The starting design is a helical minibinder of 73 residues, modelled against the bacillithiol system redox-active protein YtxJ from Myroides. All structures and outcomes here are computer predictions, and none rests on an experiment.

Target sequence: MNWIELTETAALSEVIANTSTKPCIIFKNSTTCYISKMALRNFERSFTNPTEVACYMVDVKKDRLVSLDIADRFQVQHESPQLLIIADGKVVFHTSHEGIDGVETEKLLLRL

Starting design: MKERLRKYIEKEFKNDKKAMNLMFMILDYLMEALGGDLTEETKEKIIKELPKEYRKKAEKFLDKYLEVQKEER

The predicted pose of the binder on its target:
């Protein structure tokens, strides 16, 4: 997996705007938590990125402002771990913890 | 050990798909990323990180994991 780190709120506006051309994925991660490690491993094991969307990672502790800005902009409850799919400037899908699955994410991307 | 625990998860959590999926995720991580060896300390940390509604179910599964681990050593 080639994750692009989102570390500044200024970058988020461009990320959102680019989804008018192609969807993206945002993964909110906590590197010190077993549950985040489990979810990330589970996702990476099965996700092949068949539509070659940009995949962004947010460290919810180190880059907390970015993490909270995402929750505020999209009116989606902040969670960690959390996966969001953004298309046309909107969150079209979000899930957390046990719901984070690479195969299900591929299916959703292919239907967009 | 992994197969015994997968069958346990399927039976024990058959009426709660979200809990079942969570336990599968935990099992796969313990077996493949941590080498299969669970300690009481790691069990307690995992449970504490979970949303409160999952903690009793996770404790039940992780106690079973420790039981099976002991039997197969």
């Amino acid at each position: 997996m080639n994750w692009i780190e989102l570390t500044e709120t200024a970058a988020l506006s461009e990320v959102i705007a680019n989804t008018s051309t192609k969807p993206c994925i945002i993964f909110k991660n906590s590197t010190t938590c077993y549950i985040s490690k489990m979810a990330l491993r589970n996702f990476e094991r099965s996700f092949t990125n068949p539509t070659e969307v940009a995949c962004y990672m947010v460290d919810v502790k180190k880059d907390r402002l970015v993490s909270l800005d995402i929750a505020d902009r999209f009116q989606v409850q902040h969670e960690s771990p959390q996966l969001l799919i953004i298309a046309d400037g909107k969150v079209v899908f979000h899930t957390s913890h046990e719901g984070i699955d690479g195969v299900e994410t591929e299916k959703l991307l292919l239907r967009l | 050990m992994k197969e015994r625990l997968r069958k346990y998860i399927e039976k024990e959590f058959k009426n709660d798909k979200k809990a079942m999926n969570l336990m599968f995720m935990i099992l796969d991580y313990l077996m493949e990323a941590l080498g299969g060896d669970l300690t009481e300390e790691t069990k307690e940390k995992i449970i504490k990180e979970l949303p409160k509604e999952y903690r009793k179910k996770a404790e039940k599964f992780l106690d079973k994991y420790l039981e099976v681990q002991k039997e197969e050593r």

The binder sits on the target mainly through its second and third helices. Its Met25, Ile26, Tyr29 and Ile46 gather around target Met38, while its Tyr29, Thr42, Lys45 and Ile46 lie against target Tyr34. Binder Glu49 hydrogen bonds to the backbone of target Tyr34 and Ile35, and in the following loop, binder Leu50 and Pro51 meet target Ile35 and His97 respectively.

Charged residues flank this largely hydrophobic patch. Binder Glu32 forms salt bridges with target Arg41 and Arg45. Target Glu98, in a loop, touches binder Lys18, Leu22, Met25 and Tyr54, the last of which also hydrogen bonds to it.

## Step 1: E49L

With E49L, in the binder's third helix, predicted affinity falls sharply. Glutamate hydrogen bonds to the backbone of target Tyr34 and Ile35, which a leucine side chain cannot do. The variant has no reliable placement on the target, suggesting that these bonds help anchor the binder.

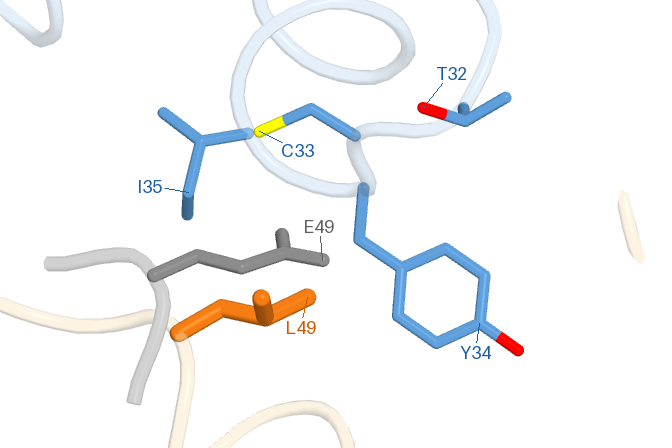
E49L near target Cys33, Tyr34 and Ile35, with the old side chain gray, the new one orange and target residues blue. In every panel, a dashed line is a polar contact in that particular model; the discussion ignores those that don't recur across predictions.

## Step 2: I26K

The substitution I26K, in the second helix, is predicted to be very damaging. Isoleucine rests against target Met38, whereas the lysine variant yields no trustworthy complex. A likely reason is the cost of pulling a charged group out of water into a hydrophobic contact.

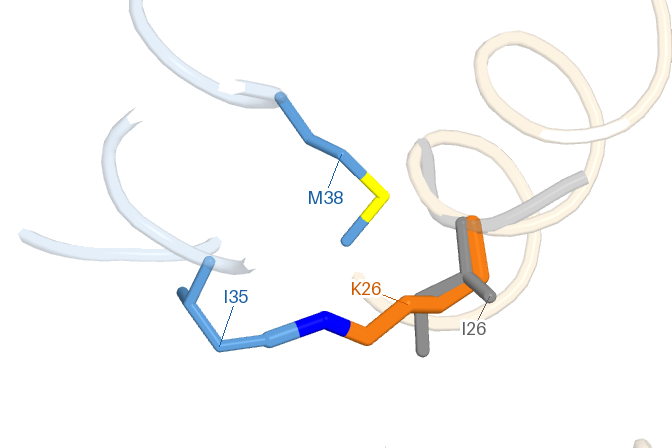
I26K beside target Ile35 and Met38.

## Step 3: L22Y, D28E and A33R

Together, L22Y, D28E and A33R rank far worse. Binder Tyr22 adds hydrogen bonds to target His97 and Glu98, and binder Glu28 reaches target Arg45. However, binder Arg33 brings a like charge close to target Arg41, which loses its contact with binder Tyr29. Target Glu98 also loses binder Lys18 and the hydrogen bond from binder Tyr54. Repulsion may contribute, though the three effects cannot be separated.

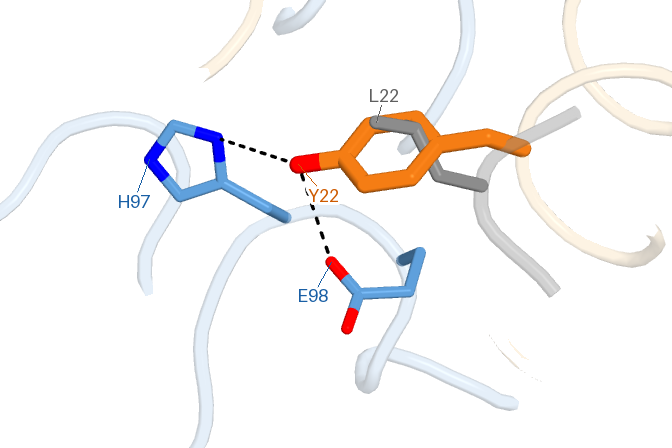
L22Y beside target His97 and Glu98.

## Step 4: K18R, M25L and E49Y

Predicted binding is much weaker with K18R, M25L and E49Y. The original residues touch target Glu98, Met38 and Tyr34, among others, but the new complex is too uncertain to interpret. Losing binder Glu49 could be enough, as step 1 suggests, so this says little about the other two substitutions.

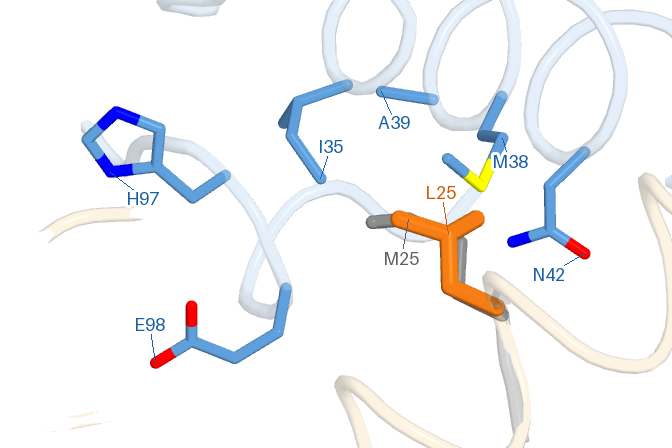
M25L among target Met38, Ala39 and Glu98.

## Step 5: E49R

On its own, E49R ranks far worse, and the binder again finds no dependable position. Glutamate can accept hydrogen bonds from the backbone NH groups of target Tyr34 and Ile35, whereas arginine is a donor of opposite charge. Being long and polar is apparently not sufficient here.

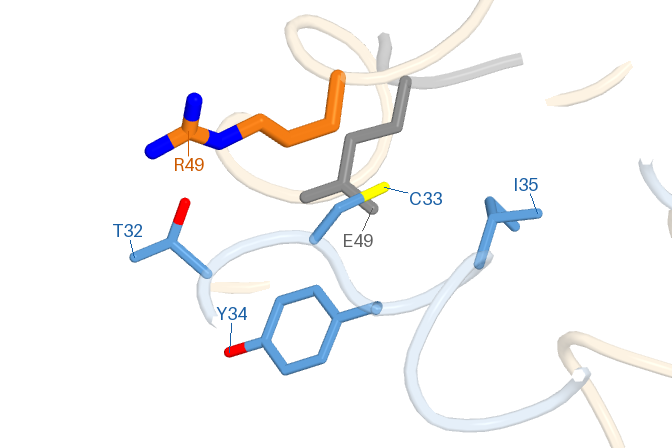
E49R near target Cys33, Tyr34 and Ile35.

## Step 6: K45E

K45E, in the third helix, is predicted to be tolerated, with essentially no change. Both side chains lie against target Tyr34, so the contact probably depends on their hydrocarbon stems more than their charge. The substitution is not kept, and the starting design remains the best design so far.

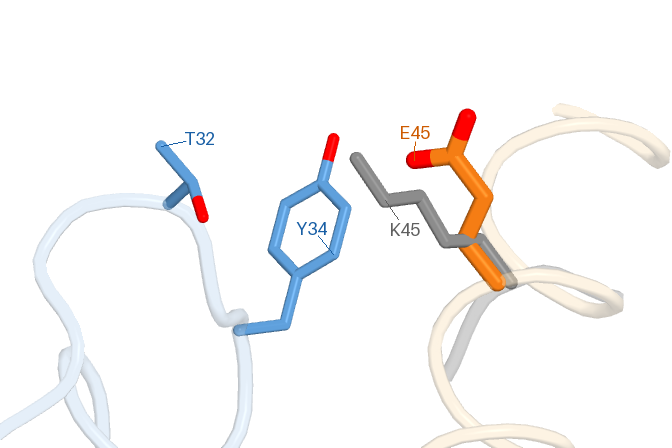
K45E beside target Thr32 and Tyr34.

## Step 7: N21K

Predicted affinity rises with N21K, in the second helix. Asparagine only grazes target Glu98, while the longer lysine settles against it. Extra reach and a complementary charge plausibly help in this setting, although no salt bridge appears. N21K is carried forward.

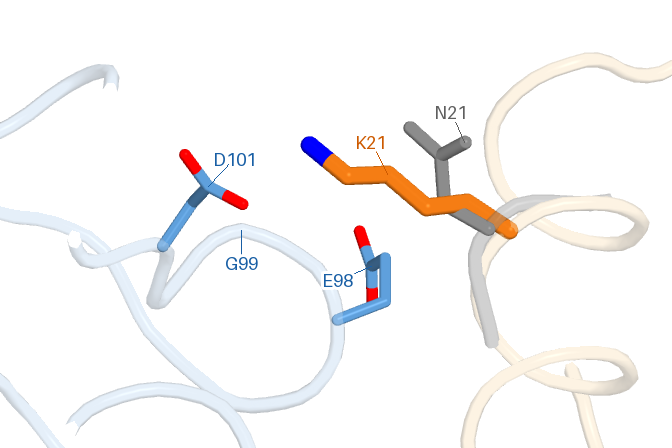
N21K near target Glu98, Gly99 and Asp101.

## Step 8: M25F

M25F makes predicted binding far weaker than in the best design so far. From the second helix, methionine spans target Met38, Ala39 and Glu98; with phenylalanine, no credible arrangement emerges. A flexible, unbranched side chain may fit a space that cannot take a rigid ring.

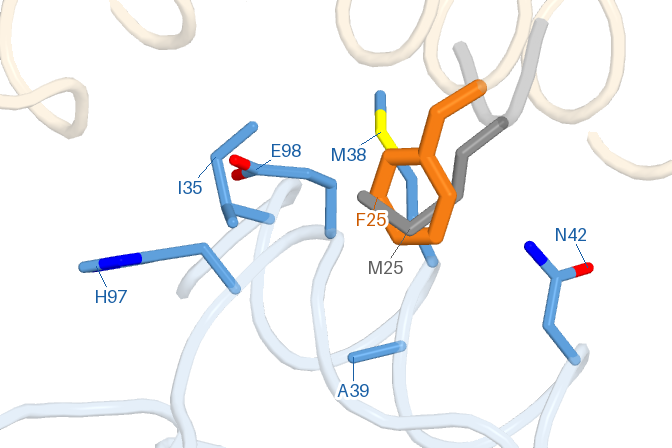
M25F among target Met38, Ala39 and Glu98.

## Step 9: Y29F, E32Y and T42N

The combination of Y29F, E32Y and T42N is predicted to be highly damaging. Binder Phe29 keeps tyrosine's contacts except for target Arg41, and binder Asn42 still meets target Tyr34. Binder Tyr32 leans on target Arg41, but glutamate's salt bridges are gone. A new bridge from binder Asp28 to target Arg41 does not compensate. The lost charge pairing is a reasonable suspect, though it is not isolated.

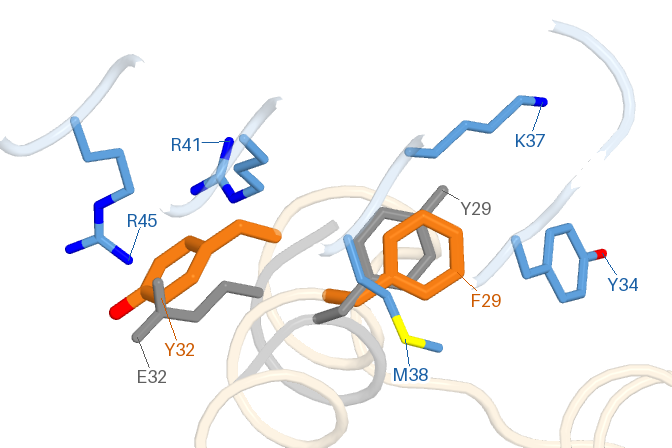
Y29F and E32Y with target Tyr34, Lys37, Met38, Arg41 and Arg45.

## Step 10: Y29I

Predicted affinity falls steeply with Y29I, in the second helix. Isoleucine keeps target Tyr34 and Met38 and picks up Ile35, but no longer reaches target Lys37 or Arg41. Binder Ile26 and Ile46 also leave target Met38, and binder Tyr54 loses its hydrogen bond. The large ring seems to help seat the surrounding interface.

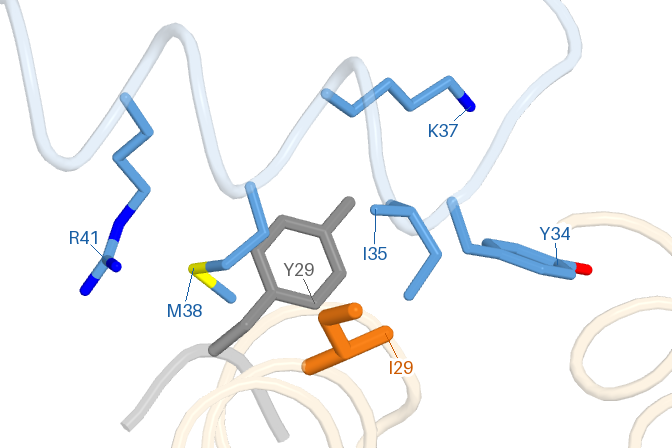
Y29I among target Tyr34, Ile35, Lys37, Met38 and Arg41.

## Step 11: L50F

L50F, in the loop after the third helix, ranks much worse. Either residue touches target Ile35, but with phenylalanine, binder Glu49 loses its hydrogen bond to that residue's backbone, and binder Tyr54 parts from target Glu98. The added bulk probably displaces neighbouring interactions.

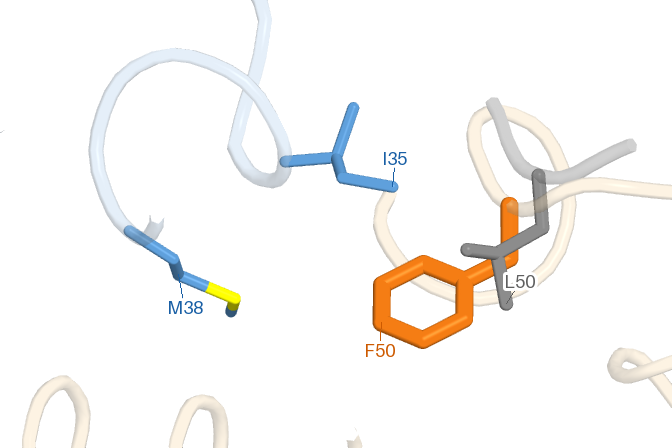
L50F beside target Ile35 and Met38.

## Step 12: Y54K

Y54K, in the fourth helix, is predicted to be advantageous. Tyrosine's hydrogen bond and packing with target Glu98 give way to a salt bridge, while binder Lys18 drops its contact there. A charged partner appears to suit this carboxylate better than a neutral hydroxyl. The best design so far now carries N21K and Y54K.

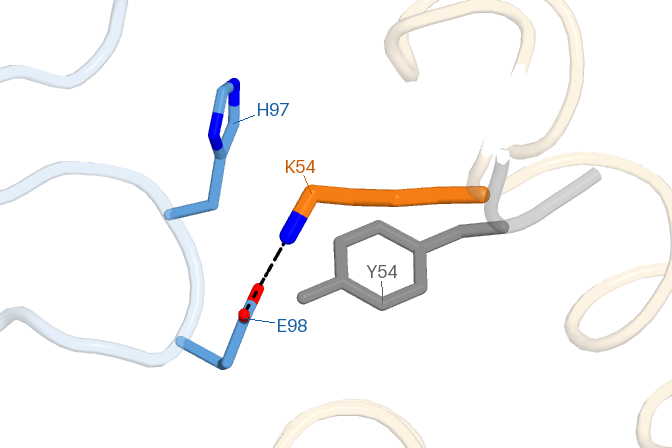
Y54K beside target His97 and Glu98.

## Step 13: K2E, A33V and L34M

With K2E, A33V and L34M, predicted binding is stronger. Binder Val33 rests on target Arg41, and binder Met34, in a loop, on target Tyr34; their predecessors hardly reach these partners. Binder Tyr29 gives up target Tyr34 meanwhile. Position 2, in the binder's first helix, has no lasting target contact before or after. Closer packing is a plausible explanation, but the gain belongs to the group, and all three are kept.

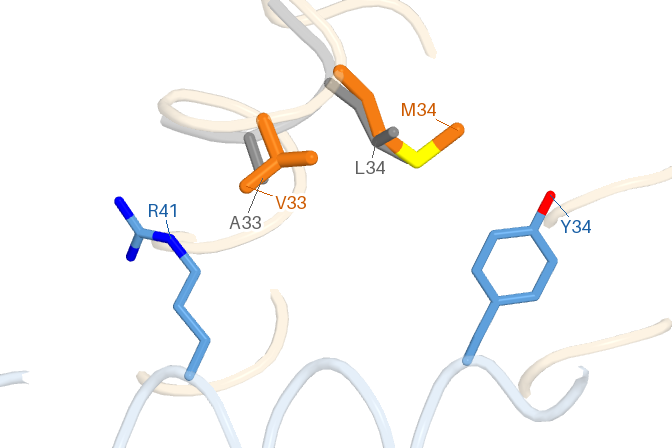
A33V and L34M with target Tyr34 and Arg41.

## Step 14: E49Y

E49Y alone ranks worse than the best design so far. Tyrosine retains only the contact with target Cys33, losing target Tyr34 and the backbone hydrogen bonds. Binder Tyr29 returns to target Tyr34, evidently without making up the loss. This again points to a need for the carboxylate.

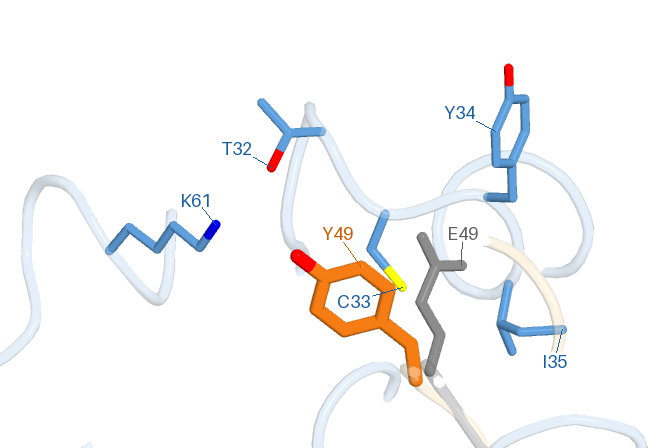
E49Y near target Cys33, Tyr34, Ile35 and Lys61.

## Step 15: K21N, D28W and K54W

A large fall in predicted affinity follows K21N, D28W and K54W. Binder Trp28 lies against target Arg41 and Arg45, whose salt bridges to binder Glu32 disappear. At target Glu98, binder Trp54 offers packing in place of a salt bridge, and binder Asn21 and Met25 are out of steady contact. Trading charge pairs for aromatic bulk looks costly, though no single substitution can be blamed.

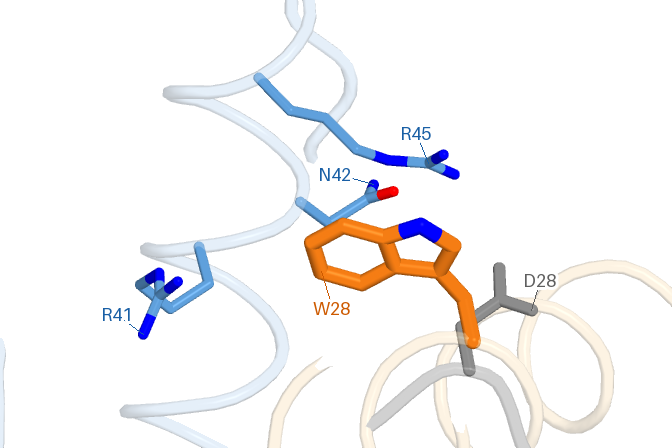
D28W near target Arg41, Asn42 and Arg45.

## Step 16: L22M, E49Q and L50V

Predicted binding is weaker with L22M, E49Q and L50V. Binder Met22 and Val50 preserve the contacts with target Glu98 and Ile35 respectively. Binder Gln49 still hydrogen bonds to the backbone of target Tyr34, but not Ile35. An amide has only one accepting oxygen and no charge, which may explain the decline, although the other substitutions could contribute.

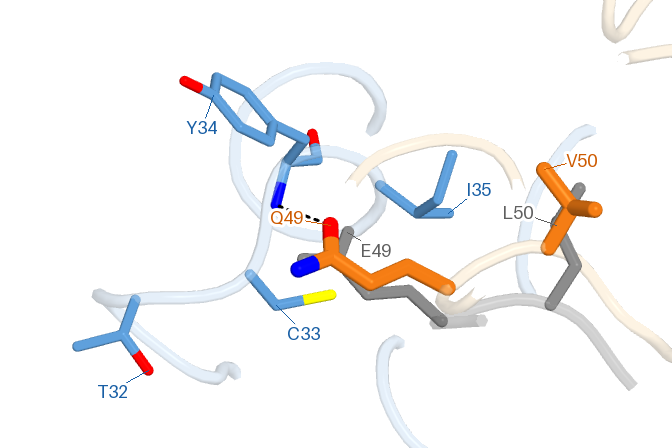
E49Q and L50V near target Cys33, Tyr34 and Ile35.

## Step 17: K21N

The reversal K21N leaves predicted affinity about the same. Asparagine now lies against target Glu98, as lysine does. The advantage seen in step 7 therefore seems to depend on context, perhaps because binder Lys54 now supplies a positive partner. The best design so far retains Lys21.

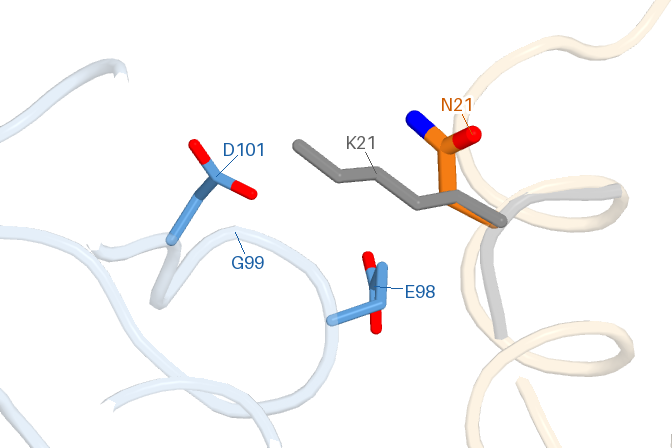
K21N near target Glu98, Gly99 and Asp101.

## Step 18: E32Y, L50V and K54Y

The design with E32Y, L50V and K54Y ranks far worse. Binder Val50 still meets target Ile35, but binder Tyr32 merely brushes target Arg41, and binder Tyr54 has no stable partner. Target Arg41 pairs with binder Asp28 instead and loses binder Tyr29. Removing the established salt bridges on both flanks probably matters, with each substitution's share unknown.

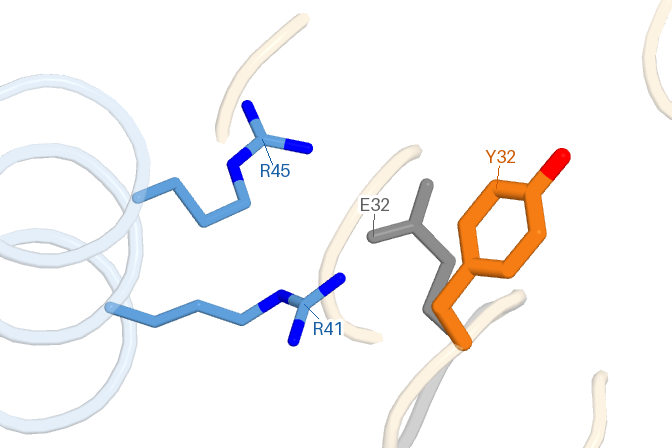
E32Y beside target Arg41 and Arg45.

## The final design and what the target wants

The best design overall comes from step 13. It carries K2E, N21K, A33V, L34M and Y54K, ranks far better than the start, and has a confidently predicted interface.

Final design: MEERLRKYIEKEFKNDKKAMKLMFMILDYLMEVMGGDLTEETKEKIIKELPKEKRKKAEKFLDKYLEVQKEER

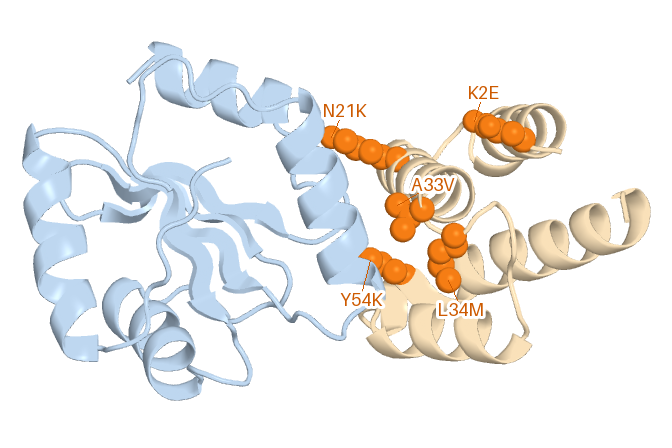
The whole final complex, with the target pale blue, the binder pale orange and side chains that differ from the start as orange spheres.

The predictions favor a closely fitted hydrophobic centre over target Ile35 and Met38. In the binder, this means flexible Met25, aliphatic Ile26 and Leu50, and aromatic Tyr29, alongside the untested Ile46. They also favor glutamate at binder position 49, accepting hydrogen bonds from the target backbone; every design that replaces it ranks worse.

On the flanks, they favor complementary charges: binder Glu32 facing target Arg41 and Arg45, and binder Lys54 facing target Glu98. Binder Val33 and Met34 add nonpolar packing, although the evidence for them, as for Glu32, comes from grouped substitutions. Binder positions 21 and 45 allow some latitude.

The changes to avoid in the binder, by these predictions, are a positive charge at position 26, phenylalanine's bulk at 25 or 50, a short branched residue at 29 and loss of the carboxylate at 49. More tentatively, they argue against placing arginine beside target Arg41, and against aromatic contacts gained at the expense of salt bridges.